# Antibody Fv variants against a bacterial winged helix-turn-helix regulator

The target is a bacterial winged helix-turn-helix transcriptional regulator.

Target sequence: MLDDDPVFKALADPVRRLLLDLLFAQDGRSLGELDAAVNEHTEMTRFGVSKHLRQLENAGLVLTRKRGRTKHHYLNPVPIQQIHQRWIGKYTERAGIASVLLGMKEHLEQSPDEPKRPGHEPKDES

Starting Fv, with its heavy chain (HC) and light chain (LC) each numbered sequentially: VH: EVQLVQSGAEVKKPGESLKISCKGSGYNFNIAIIGWVRQMPGKGLEWMGLIDLYLNEIEYSPSFQGQVTISADKSITTAYLQWSSLKASDTAMYYCARIQKTLTETSISWGQGTLVTVSS VL: DIVMTQTPLSSPVTLGQPASISCRSSQSLLADEGSNDLSWLQQRPGQPPRLLIYEASNRASGVPDRFSGSGAGTDFTLKISRVEAEDVGVYYCMQTAKYPYTFGGGTKVEIK

Structure prediction before any mutation:
Amino acid sequence: MLDDDPVFKALADPVRRLLLDLLFAQDGRSLGELDAAVNEHTEMTRFGVSKHLRQLENAGLVLTRKRGRTKHHYLNPVPIQQIHQRWIGKYTERAGIASVLLGMKEHLEQSPDEPKRPGHEPKDES
Amino acid sequence: EVQLVQSGAEVKKPGESLKISCKGSGYNFNIAIIGWVRQMPGKGLEWMGLIDLYLNEIEYSPSFQGQVTISADKSITTAYLQWSSLKASDTAMYYCARIQKTLTETSISWGQGTLVTVSS
Amino acid sequence: DIVMTQTPLSSPVTLGQPASISCRSSQSLLADEGSNDLSWLQQRPGQPPRLLIYEASNRASGVPDRFSGSGAGTDFTLKISRVEAEDVGVYYCMQTAKYPYTFGGGTKVEIK
Repeated sequence: MLDDDPVFKALADPVRRLLLDLLFAQDGRSLGELDAAVNEHTEMTRFGVSKHLRQLENAGLVLTRKRGRTKHHYLNPVPIQQIHQRWIGKYTERAGIASVLLGMKEHLEQSPDEPKRPGHEPKDES
Repeated sequence: EVQLVQSGAEVKKPGESLKISCKGSGYNFNIAIIGWVRQMPGKGLEWMGLIDLYLNEIEYSPSFQGQVTISADKSITTAYLQWSSLKASDTAMYYCARIQKTLTETSISWGQGTLVTVSS
Repeated sequence: DIVMTQTPLSSPVTLGQPASISCRSSQSLLADEGSNDLSWLQQRPGQPPRLLIYEASNRASGVPDRFSGSGAGTDFTLKISRVEAEDVGVYYCMQTAKYPYTFGGGTKVEIK
């Protein structure tokens, strides 16, 4: 049995999700670089960014390496991939089927004056 | 718990090849840093080099560059230290170590050691 | 390479008394983030090394509080406040500031 609670807790914060997205876009950033990038989106102290990075690191989502005199941070997507494979993937598979069925329904209802139903967007599987 | 289990003691003759192993468990090997340390009989510790399994980089201490080969096999979570031609001066205890640096901590876990004896 | 110089080479100590070990590096071990990349290791007779202190002053998990580290830059000290029989062994400083990592020459602590 695998305990995924630390990963879910780490992902439950918009700044931590932003940090993961920043590392996805450009891996291997220093704390200073991440601090600057986060502050383009929201106001936060360097201490606050460091605290979020520690929480991501404790969940296994971020790795730290020392390159020269400075520590650099890297995205580790493996825990997310594992949760997708073990649990979330079954829900996205079902949502994919639902999106196909809704698309077929909208195609069969080709009247311009019919209200459009909210679509299901399948989640990115990778 | 982090464990590093090394291959057993070796008795070899000069000129022979040798590959010793360090099998890890209790941590994610695919993102680990594994270092190798030599301790000659009655002497202190000497850093030989490391392999960074996330970045796929190998660093050697200058006195060991070209003298040994550091490698790993992720499928069996094992790191290796290898000689193509042993010398009597290679007689020593060899340790592997897993080194983890985080934002705030350094952690080092050690294997039990592999005694290599090279004599005529 | 960063040269690590330890003193003394041998430290015979009466049981229950303090011991102090010095380590000096040829270059500053201070990282840009403000930490000092200096660790202290203990090697008991016949055993692999064991991490005692990381980043100059932080005790590793499970290390008794009689061990303390101090110092910064190029000068570092390990202290054992009350030496016990189980503390016999060789102590090494190790820098992880710059490749290749390097060790001090070691200090043998023994009961006299």

All structures here, and all judgments of whether an edit helps, hurts or preserves binding, are computed rather than measured.

## Around target Arg65, Lys66 and Arg67

The first trial combines HC Ile31Val and HC Glu57Lys. HC Ile31 rests on target Leu63 and hydrogen-bonds through its backbone to target Arg65, while HC Glu57 forms a salt bridge with target Arg67. Of the two designs, the parent, here the starting Fv, is by far the better predicted binder. The variant cannot be placed reliably on the target, so no contacts tell us whether the shorter side chain, the reversed charge or their combination is responsible.

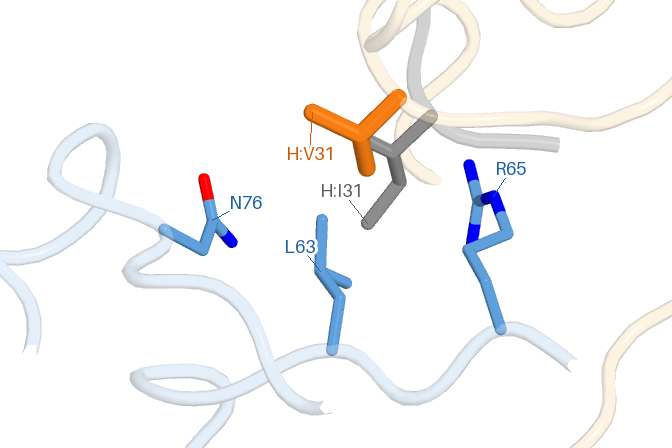
HC Ile31Val beside target Leu63, Arg65 and Asn76, with the old side chain gray, the new one orange and target residues blue. Only one of the repeated predictions is pictured each time, with dashes for its possible hydrogen bonds; the text counts only contacts that most of the models share.

Next come LC Asp37Gln and LC Ala97Asn. The aspartate pairs with target Lys66, and the alanine just grazes target Lys66 and Gly68. Once these edits are made, the predicted interaction is about as strong as in the parent, which stays. LC Gln37 lies against the lysine and LC Asn97 hydrogen-bonds to it, so neutral polar contacts may compensate for the lost salt bridge.

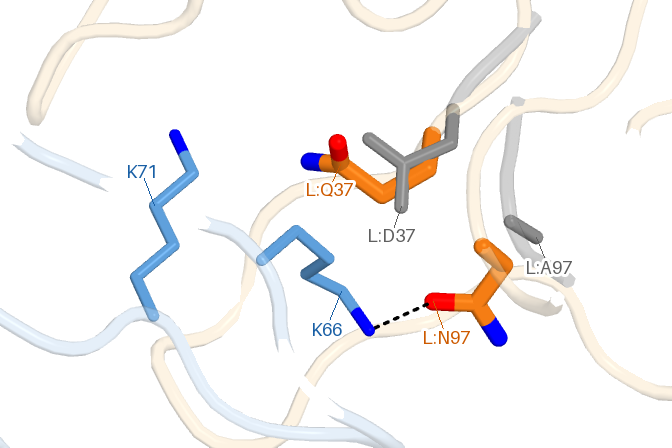
LC Ala97Asn and LC Asp37Gln with target Lys66 and Lys71.

HC Ile33Trp and HC Lys101Phe replace an isoleucine lying on target Arg65 and a lysine close to target Lys66. For predicted binding, the pair is beneficial, and this variant becomes the parent. HC Trp33 touches both target residues, and HC Phe101 lies along target Lys66. Target Arg69 gains contacts with LC Ser28 and Ala97 but loses its salt bridge to LC Asp32. Exchanging charge repulsion for a ring against the lysine's methylenes plausibly helps, though this trial cannot separate the edits.

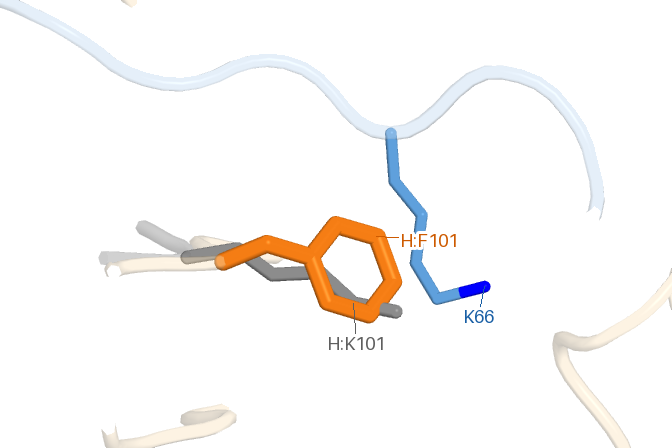
HC Lys101Phe with target Lys66.

## The target's Arg69 loop and neighboring strands

LC Ala97Phe enlarges a residue that now touches target Arg69 and shares a main-chain hydrogen bond with it. As modeled, the edit appears to impair binding, and it is dropped. The ring still contacts the arginine, but the main-chain bond disappears, as does the one from LC Ser28. A bulky hydrophobic group may be poorly suited to this polar loop.

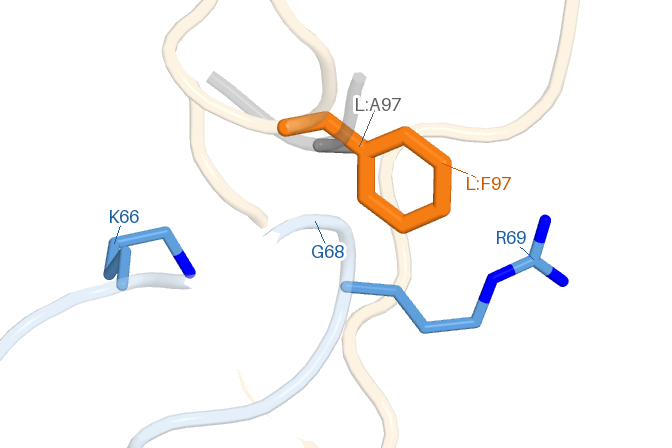
LC Ala97Phe with target Lys66, Gly68 and Arg69.

HC Tyr54Phe removes a hydroxyl in CDR-H2. The tyrosine sits against target Leu63 and Tyr74 and hydrogen-bonds to the backbone of target Leu75. For binding, the edit is predicted to be beneficial, and it is carried forward. Phenylalanine keeps the ring contacts without the hydrogen bond, while HC Trp33 loses touch with target Lys66. Perhaps the hydroxyl costs more to strip of water on this largely nonpolar patch than its bond repays.

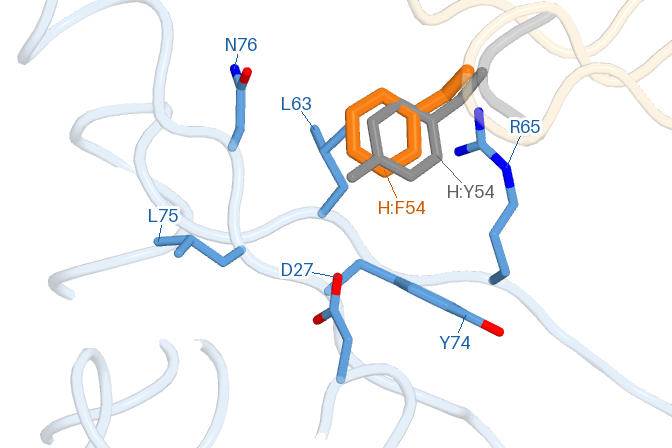
HC Tyr54Phe with target Asp27, Leu63, Arg65, Tyr74, Leu75 and Asn76.

In CDR-H3, HC Phe101Lys is paired with HC Thr102Ser. The phenylalanine covers target Lys66, and the threonine touches target Glu57 while its backbone bonds to target Lys71. Placed in the parent, these edits seem highly unfavorable to computed binding, and neither is kept. No trustworthy model of the complex emerges. Renewed repulsion from target Lys66 is a reasonable suspect, but losing the threonine's methyl group may also matter.

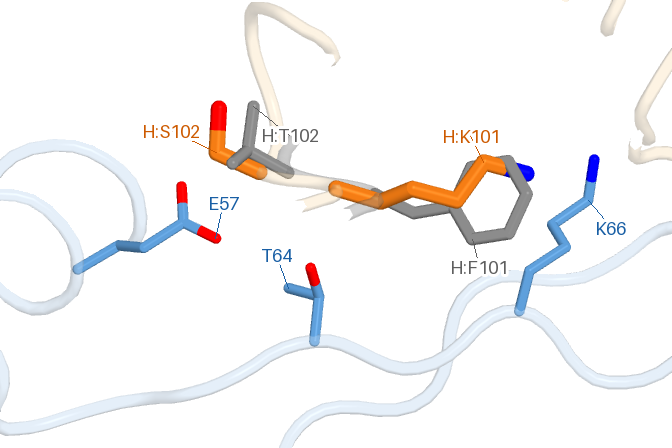
HC Thr102Ser and HC Phe101Lys with target Glu57, Thr64 and Lys66.

LC Asp32Gln and LC Ala97Met alter residues that each touch target Arg69 and bond to its main chain. The aspartate also hydrogen-bonds to target Thr70. Between parent and variant, the better predicted binder is the parent. LC Gln32 keeps its hydrogen bonds but no longer nestles against the arginine, whereas LC Met97 keeps contact but loses its main-chain bond. Backbone bonds from LC Ser28 and Thr96 also go. This fits a dislike of hydrophobic bulk at LC 97, although the glutamine could share the blame.

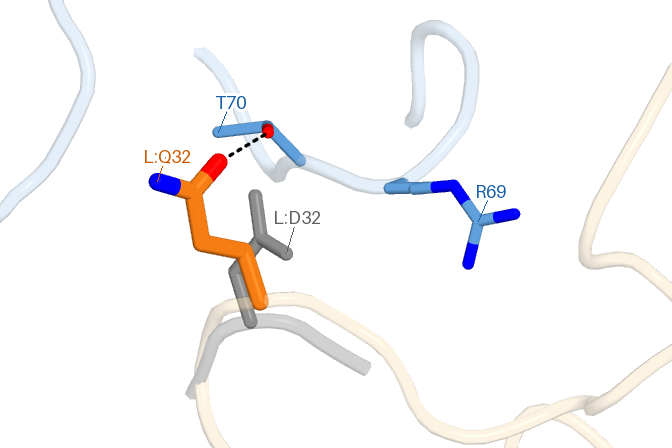
LC Asp32Gln with target Arg69 and Thr70.

## CDR-H3 against the target helix

HC Leu103Trp changes a residue lodged among target Leu53, Arg54, Glu57 and His73, with its backbone bonded to target Glu57 and Lys71. With tryptophan in place, the predicted interaction is roughly preserved, and the parent stands. The indole reaches target Leu31 and Ser50 and hydrogen-bonds to target His73. However, the contact with target Leu53 goes, and target Lys71 loses both the backbone bond and its salt bridge to LC Glu55. Gains and losses may simply cancel.

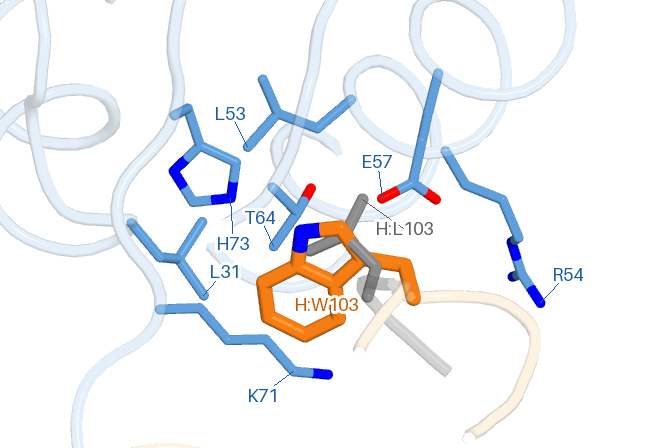
HC Leu103Trp with target Leu31, Leu53, Arg54, Glu57, Thr64, Lys71 and His73.

HC Phe101Leu and HC Leu103Tyr change the ring on target Lys66 and that same helix-facing leucine. For modeled binding, the combination is harmful, so it is set aside. HC Leu101 still touches the lysine, and HC Tyr103 adds hydrogen bonds to target Arg54 and His73. Target Lys71, though, loses its bonds to HC Thr102 and LC Glu55. The new polar contacts may not repay that disruption, or the smaller side chain at HC 101 may be the cost.

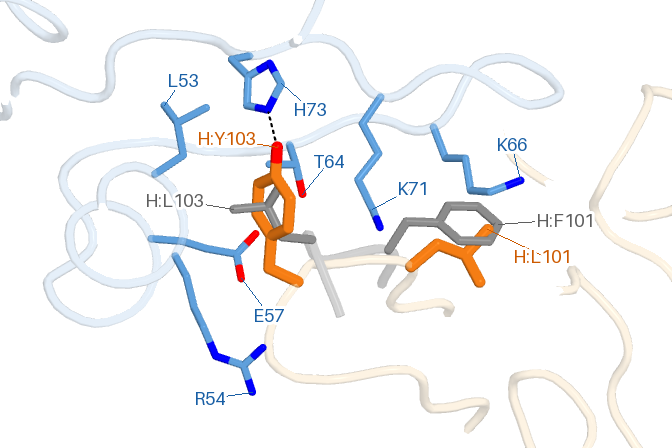
HC Leu103Tyr and HC Phe101Leu with target Leu53, Arg54, Glu57, Lys66, Lys71 and His73.

HC Leu103Phe, made alone, again replaces the leucine between the helix and target His73. In the model it appears to weaken binding, and leucine stays. The ring keeps the backbone bonds and reaches target Leu31 and So50, but no longer lies against target Glu57. Farther off, LC Ala97 lets go of target Arg69. Since tryptophan is tolerated, size alone is not the problem, and the contacts offer no clear explanation.

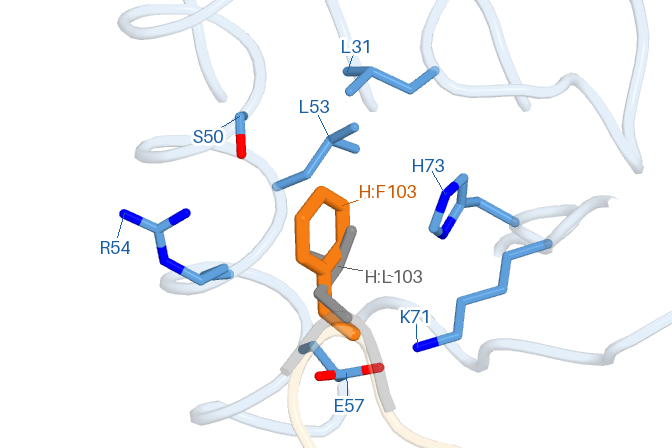
HC Leu103Phe with target Leu31, Ser50, Leu53, Arg54, Glu57, Lys71 and His73.

## CDR-L1 and the charged contacts

HC Glu57Lys now accompanies LC Glu33Met. The HC glutamate pairs with target Arg67, and the LC glutamate touches target Leu31. For predicted binding, these edits are about neutral, and the parent is retained. HC Lys57 sits near the like-charged arginine, and LC Met33 only brushes the leucine. The salt bridge thus looks dispensable here. That casts suspicion on HC Ile31Val in the first trial, although both the parent and the partner edit differ.

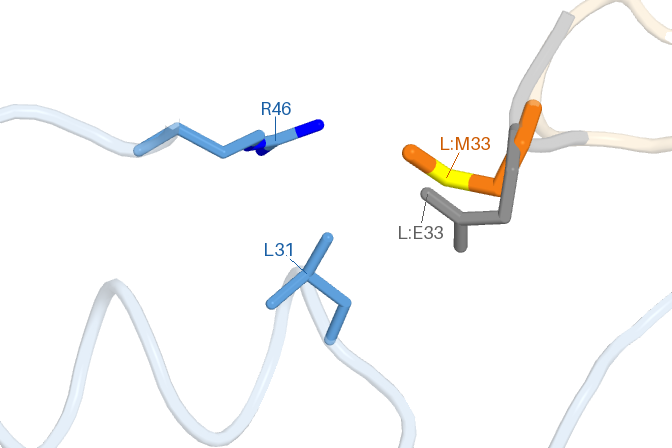
LC Glu33Met with target Leu31 and Arg46.

LC Glu33Asn and LC Ala97His replace the glutamate on target Leu31 and the alanine bonded to target Arg69. The pair seems inconsequential for computed binding and is not adopted. LC Asn33 makes only glancing contact with target Lys71. LC His97 touches target Arg69 without the main-chain bond, so losing that bond need not be costly. LC Asp32 regains its salt bridge to the arginine, which may compensate, and polar histidine may suit the loop better than phenylalanine does.

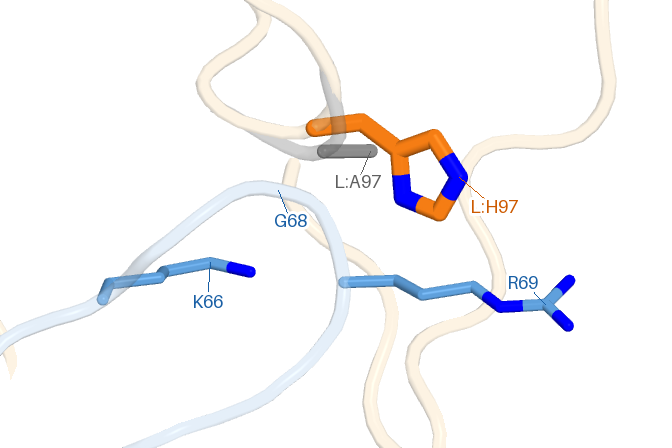
LC Ala97His with target Lys66, Gly68 and Arg69.

LC Ser28Glu alters a residue whose backbone hydrogen-bonds to target Arg69. Of parent and variant, neither is the clearly better predicted binder, so serine remains. The glutamate makes the same bond and forms no salt bridge, which suggests that the side chain matters little here.

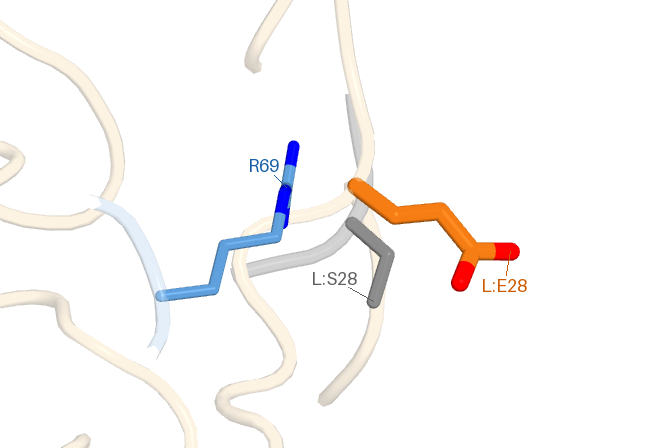
LC Ser28Glu with target Arg69.

## The HC loops over target Arg65 and Tyr74

HC Trp33Ile and HC Leu55Met change residues resting on target Arg65 and Tyr74, respectively. Once both are made, the predicted interaction is strengthened, and the variant becomes the parent. Each new side chain keeps its predecessor's partner, while LC Glu33 gains contact with target Lys71, including a hydrogen bond to its backbone. Flexible methionine may fit the tyrosine ring better, but the contacts do not settle which edit helps. Tryptophan evidently is not required at HC 33, hinting that HC Phe101 mattered in their earlier joint gain.

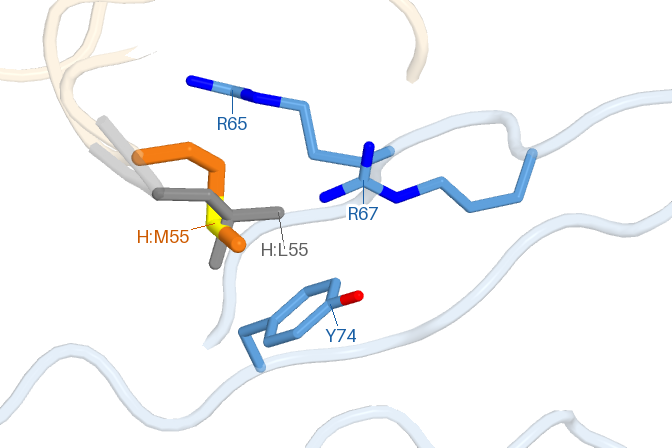
HC Leu55Met with target Arg65, Arg67 and Tyr74.

## The interface as a whole

The best design overall carries HC Tyr54Phe, Leu55Met and Lys101Phe, and is predicted to bind far better than the start, with a confidently modeled interface.

Its sequence: VH: EVQLVQSGAEVKKPGESLKISCKGSGYNFNIAIIGWVRQMPGKGLEWMGLIDLFMNEIEYSPSFQGQVTISADKSITTAYLQWSSLKASDTAMYYCARIQFTLTETSISWGQGTLVTVSS VL: DIVMTQTPLSSPVTLGQPASISCRSSQSLLADEGSNDLSWLQQRPGQPPRLLIYEASNRASGVPDRFSGSGAGTDFTLKISRVEAEDVGVYYCMQTAKYPYTFGGGTKVEIK

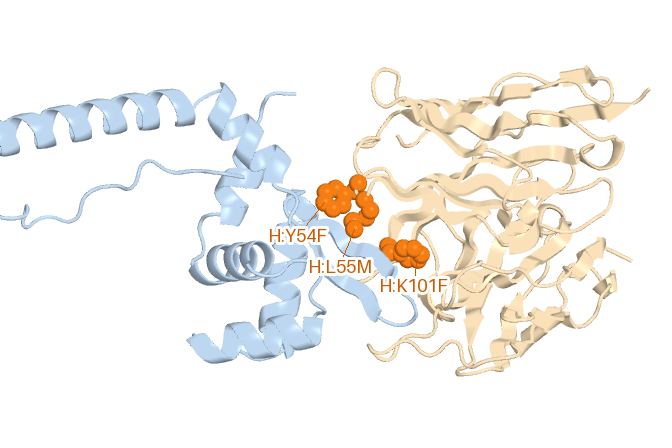
The whole complex, with the target pale blue, the binder pale orange and side chains that differ from the start as orange spheres.

The predictions favor nonpolar side chains along the target's strands: phenylalanine over tyrosine at HC 54, against target Leu63 and Tyr74, and, on the evidence of paired edits, methionine at HC 55, phenylalanine at HC 101 and isoleucine at HC 31 and 33. At the helix, they favor keeping HC Thr102 and Leu103, whose backbones bond to target Lys71. No aromatic tried at HC 103 improves on leucine.

Acidic residues meet the target's basic side chains, with HC Asp52 on target Arg65, HC Glu57 on target Arg67, LC Asp37 on target Lys66 and LC Glu55 on target Lys71, although HC Glu57 and LC Asp37 appear replaceable in some combinations. LC Asp32 holds the target's Arg69 loop, beside which LC 97 is best small or polar. The models argue against large hydrophobic residues there, against phenylalanine at HC 103 and, less directly, against a positive charge at HC 101.